Researcher: The target is a predicted nucleic acid-binding protein with a PIN domain, from Cruoricaptor ignavus.

Target sequence: MNLVVDANIIFSALLNPSSDIGTMLLSFDAEYRLFAPEFIRTELSRYSEKIRKYSKLDDDELQLICREVFSTVNLISEDLISLESWKRAHHLLKEIDEDDTPFLALALELNTKIWTGDKRLLTELQDHTVSSRELLSGKF

Starting nanobody, numbered sequentially along the chain: EVQLVESGGGLVQAGGSLGLSCSASGLTVSDYSMGWYRQAPGKQREFVARIYWYGIIEYADTVKGRFTISRDNAKNTVYLQMNSLKPEDTAVYYCSSSRKLLGDYWGQGTLVTVSS

Modeller: Every structure and every effect on binding here comes from computation, not from experiment.

Researcher: What does Y52N+Y54N+L101W do to the nanobody?

Modeller: In CDR2, Y52 and Y54 both lie against target H90 and E98. Y54 also touches target W86 and T101 and hydrogen-bonds to H90, while L101 in CDR3 meets target Y47. The mutant ranks far lower, with no reliable placement. Losing two aromatic rings is a plausible cause, but the three effects can't be separated.

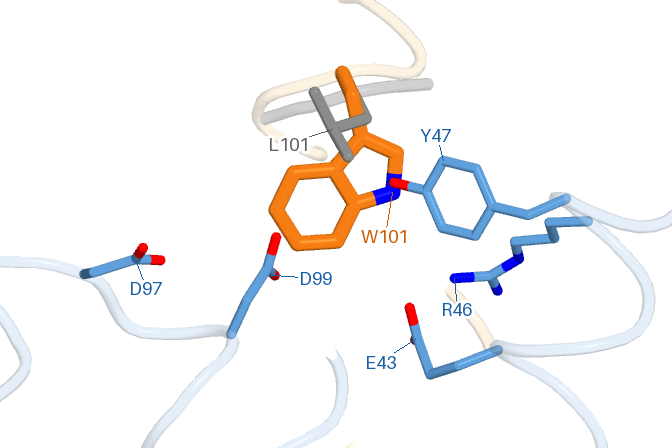
L101W overlaid on the earlier pose near target R46 and Y47, with the old side chain gray, the new one orange and target residues blue. Only one of the repeated predictions is pictured each time, with dashes for its possible hydrogen bonds; the description keeps to bonds found in a majority of the models.

Researcher: And Y54R alone, replacing the ring beside target W86 and H90?

Modeller: Predicted binding is greatly reduced, and the new contacts are uncertain. A flexible, charged arginine probably can't reproduce tyrosine's flat packing surface.

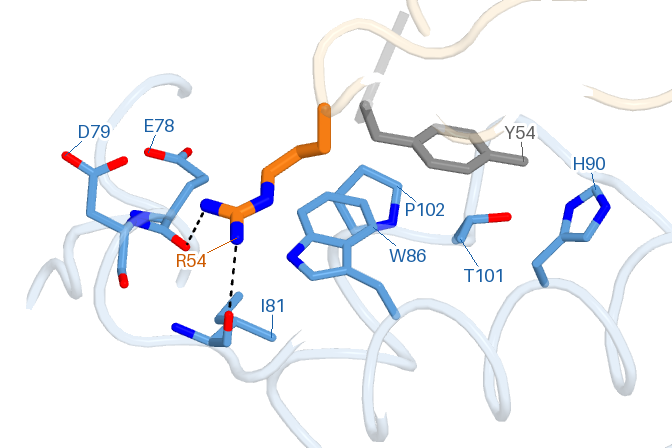
Y54R with target W86, H90, T101 and P102.

Researcher: What about Y54Q+R99W+K100M?

Modeller: Besides that ring, this replaces two charged CDR3 residues: R99, which forms salt bridges with target E43 and D99, and K100, which pairs with target D97. It is predicted to destabilize the complex severely, leaving no dependable structure. Removing positive charge opposite an acidic patch may compound the loss of the ring.

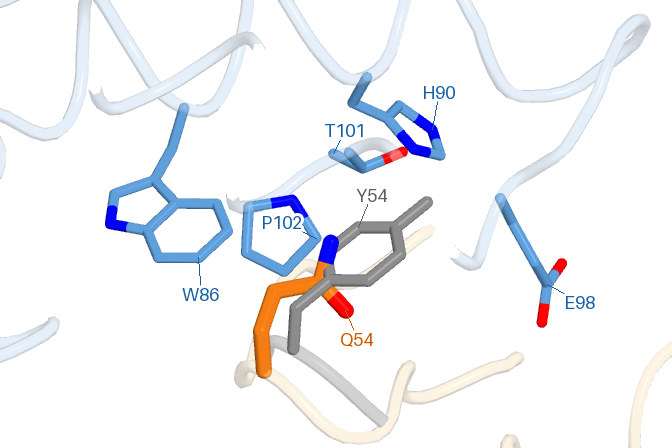
Y54Q overlaid on the earlier pose beside target W86, H90 and E98.

Researcher: How does D31E+Y54D+I56V fare?

Modeller: D31 in CDR1 forms a salt bridge with target R46, and I56 in CDR2 joins Y54 against target H90. This mutant is far inferior by the score, and its position is unresolved. Two mutations are conservative, so I suspect the aspartate introduced near target E98, though none is isolated here.

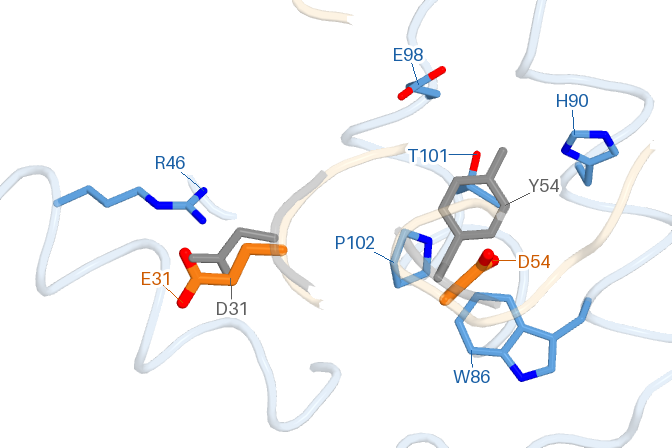
Y54D and D31E overlaid on the earlier pose with target R46, H90 and E98.

Researcher: What if R99N replaces the arginine that bridges target E43 and D99?

Modeller: That is predicted to weaken binding sharply, and no trustworthy arrangement emerges. Asparagine is short and neutral. The salt bridges seem to outweigh any repulsion between the arginine and nearby target R46.

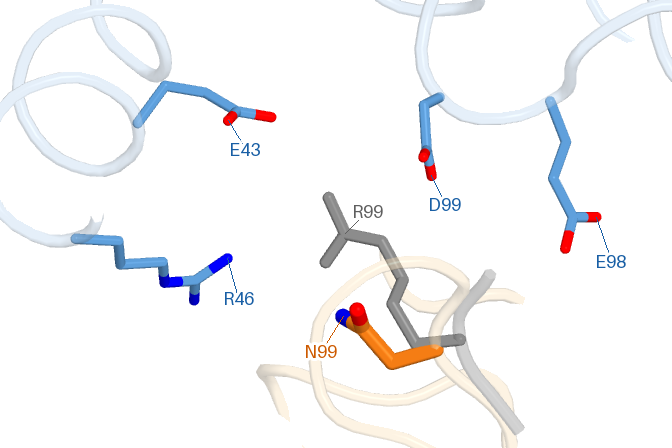
R99N with target E43, R46 and D99.

Researcher: Take I56M+R99Y+L101D. The old residues meet target H90, the E43 and D99 pair, and Y47, respectively.

Modeller: It ranks lower. M56 touches target K87 and H90. Y99 rests against target E43, R46 and D99, hydrogen-bonding to E43, while D101 hydrogen-bonds to target Y47 and pairs with K50. Binder K100 gains salt bridges to target E43 and D100. However, binder D31 trades its salt bridge with target R46 for a backbone hydrogen bond, and binder S33 and Y54 lose contact with target E98. The gains apparently don't repay these losses and that of the arginine.

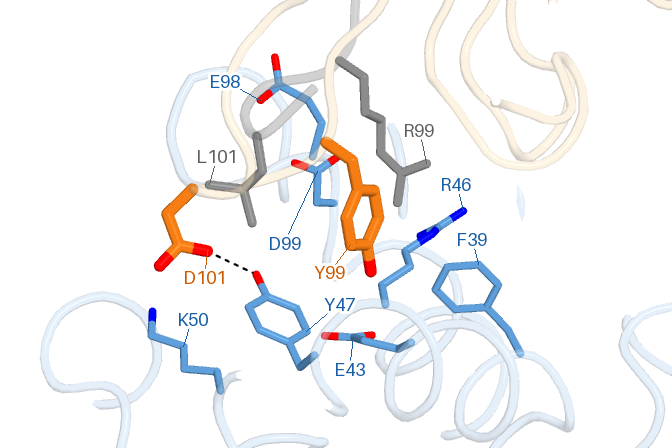
R99Y and L101D with target E43, R46, Y47, K50 and D99.

Researcher: Back at the tyrosine touching target W86, H90 and E98, what does Y54E do?

Modeller: Predicted binding is much reduced, with no clear docking geometry. Glutamate removes the ring and may also repel target E98.

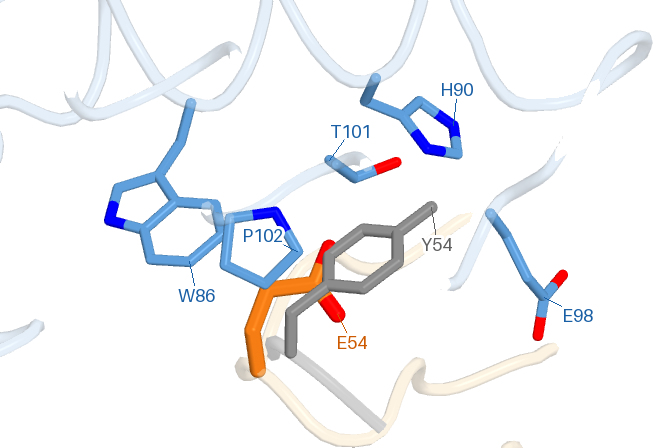
Y54E overlaid on the earlier pose near target W86, H90 and E98.

Researcher: And R99A, at the contact with target E43 and D99?

Modeller: It ranks far lower and can't be placed with confidence. A methyl group presumably offers those carboxylates neither the reach nor the charge they need.

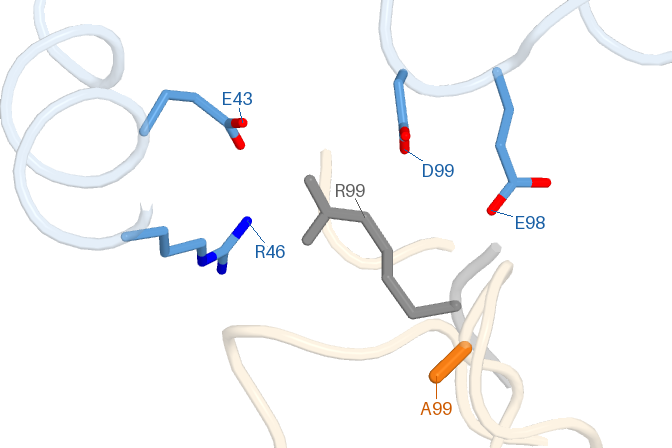
R99A overlaid on the earlier pose near target E43 and D99.

Researcher: How about R99Y alone, facing the same acidic pair?

Modeller: It is predicted to destabilize the complex greatly, and its contacts are uncertain, so bulk seems no substitute for charge. The milder loss with I56M+R99Y+L101D suggests that one or both accompanying mutations partly compensate.

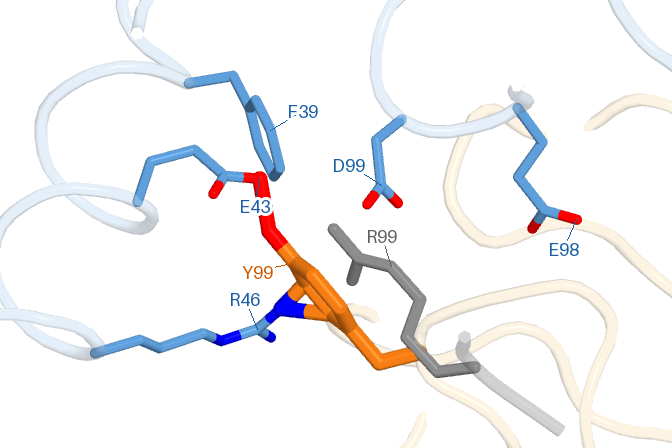
R99Y with target F39, E43, R46 and D99.

Researcher: What does Y54Q do by itself, where the ring meets target W86 and H90?

Modeller: By the score it is far inferior, without a settled binding mode. Glutamine can form hydrogen bonds, but that apparently doesn't replace aromatic packing.

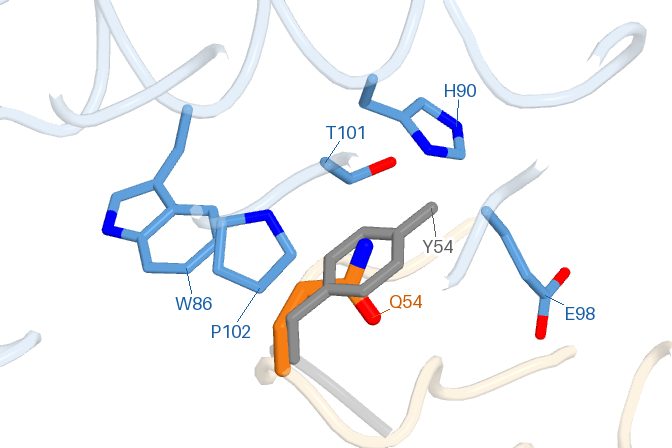
Y54Q overlaid on the earlier pose with target W86, H90 and T101.

Researcher: What happens with E58L+R99M+L101D?

Modeller: E58 in CDR2 touches and hydrogen-bonds to target H90 and forms a salt bridge with K94. R99 pairs with the target's E43 and D99, and L101 contacts its Y47. Predicted binding is drastically reduced, and the geometry is unreliable. Removing salt bridges from two loops at once could explain that.

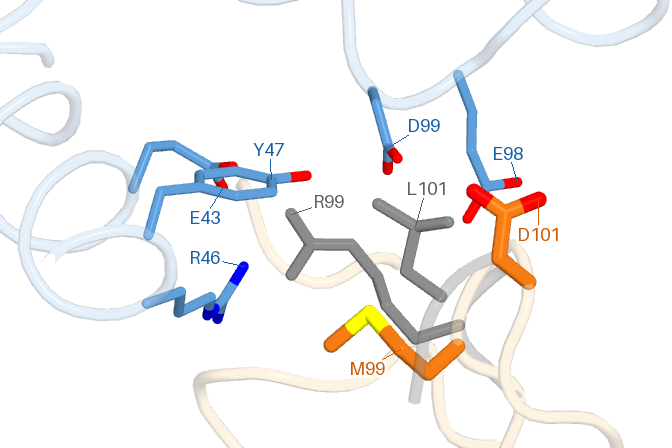
R99M and L101D overlaid on the earlier pose with target E43, Y47 and D99.

Researcher: And W53R?

Modeller: W53 in CDR2 sits against target F39, D99 and P102. The mutant ranks far lower, with no credible placement. Arginine could in principle pair with target D99, but F39 and P102 likely prefer a nonpolar ring.

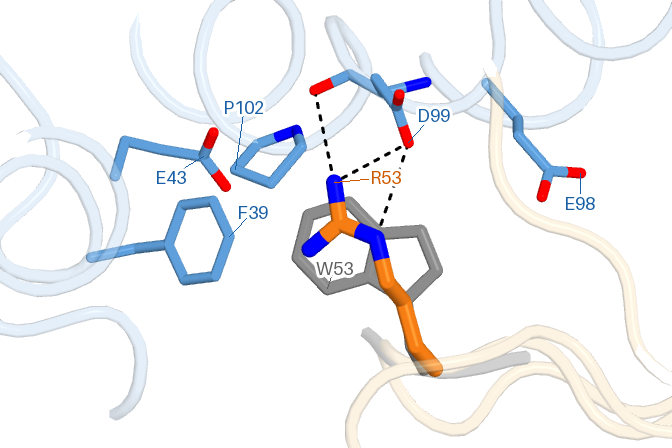
W53R with target F39, D99 and P102.

Researcher: What about I56L, at the side chain leaning on target H90?

Modeller: It is predicted to weaken binding greatly, and the complex can't be modelled reliably. Leucine differs only in branching, and the contacts don't explain so large an effect.

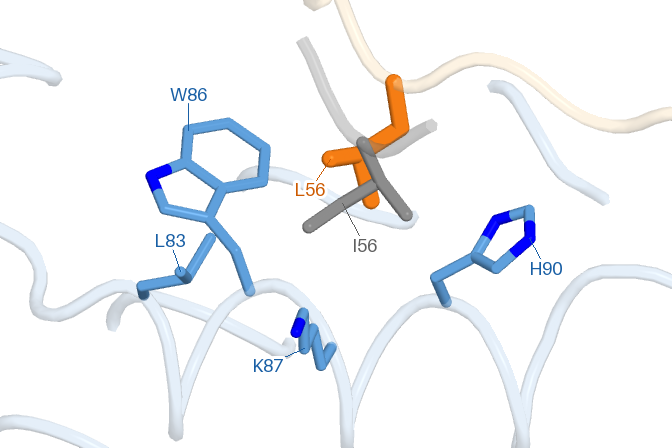
I56L with target L83, W86, K87 and H90.

Researcher: How does Y54I do in the tyrosine's place against target W86 and H90?

Modeller: It is much inferior by the score, with its placement in doubt. Hydrophobicity alone seems insufficient, since isoleucine lacks both the flat ring and the hydroxyl.

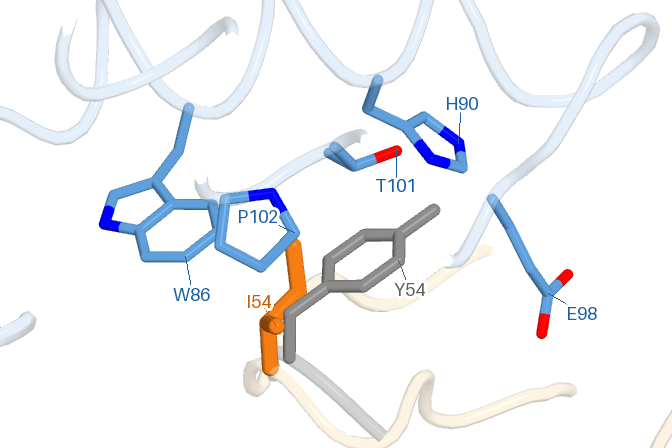
Y54I overlaid on the earlier pose near target W86, H90 and P102.

Researcher: And Y54G, at those same contacts?

Modeller: Predicted binding is steeply reduced, with no convincing arrangement. Glycine removes the side chain and may loosen the loop too. The starting nanobody is still the working design.

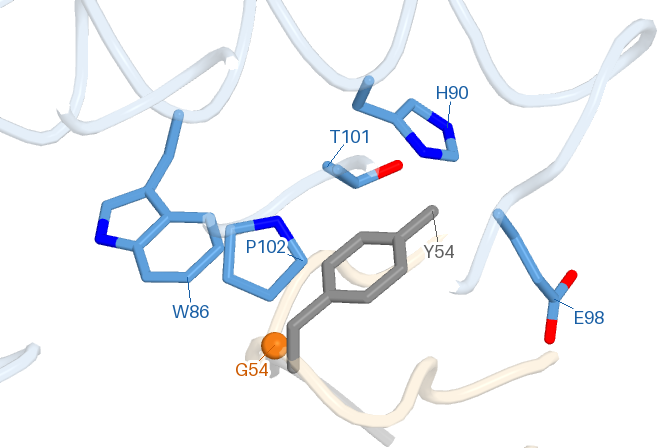
Y54G overlaid on the earlier pose with target W86, H90 and E98.

Researcher: What does W53F do where tryptophan meets target F39, D99 and P102?

Modeller: Predicted binding is improved, and this becomes the working design. F53 keeps those partners and also touches target E98. The smaller ring may fit more closely while preserving the aromatic surface that arginine lacks.

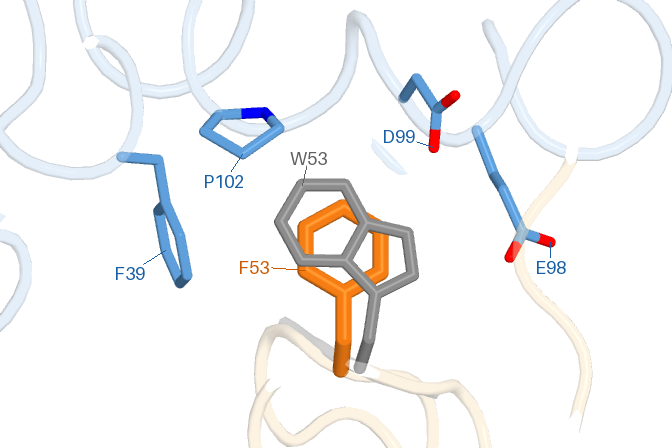
W53F with target F39, E98, D99 and P102.

Researcher: With F53 in place, what about I56M+E58D+L101R?

Modeller: In the working design, I56 touches target H90, E58 bonds with target H90 and K94, and L101 now lies against target R46. The mutant ranks higher and becomes the working design. M56 reaches target K87 as well as H90, D58 keeps the hydrogen bond and salt bridge, and R101 rests on target Y47. Binder Y52 also gains contact with target K94, and binder Y54 with target P102. Broader packing may be the reason, but no single mutation can take the credit.

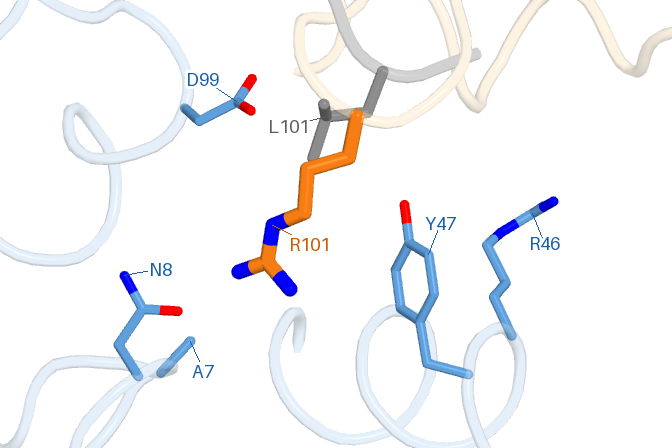
L101R with target A7, N8, R46, Y47 and D99.

Researcher: Which design is best overall?

Modeller: The one carrying W53F+I56M+E58D+L101R. It ranks far higher than the start, and its predicted interface is moderately confident.

Final sequence: EVQLVESGGGLVQAGGSLGLSCSASGLTVSDYSMGWYRQAPGKQREFVARIYFYGMIDYADTVKGRFTISRDNAKNTVYLQMNSLKPEDTAVYYCSSSRKRLGDYWGQGTLVTVSS

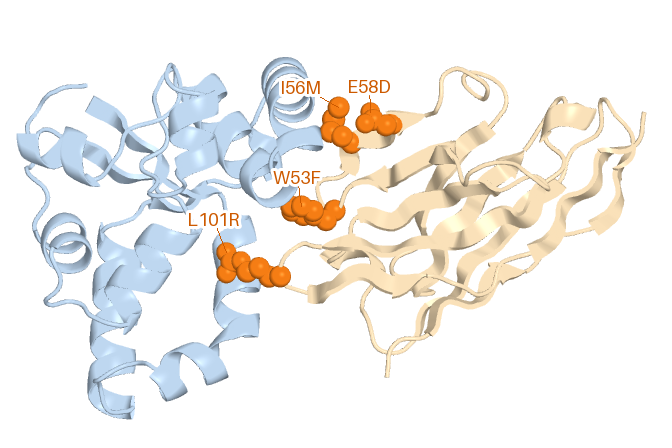
The final complex, with the target pale blue, the binder pale orange and side chains that differ from the start as orange spheres.

Researcher: What does this target want from a binder?

Modeller: The predictions favor an aromatic CDR2 and a positively charged CDR3. The clearest preferences are tyrosine at binder position 54, against target W86 and H90, and arginine at 99, bridging target E43 and D99. At binder position 53, beside target F39 and P102, phenylalanine ranks above tryptophan.

Around that core, binder M56, D58 and R101 are favored as a set: a flexible nonpolar chain by target K87 and H90, an acid for target K94, and a long side chain against target Y47. The model also retains binder Y52 on target H90, K100 paired with target D97, S33 bonded to target E98, and D31 and L102 at target R46, though none is tested alone.

The predictions argue against polar, charged, aliphatic or tiny replacements for binder Y54, neutral residues at 99, and arginine at 53. They also disfavor leucine at 56, so even a conservative mutation needs checking.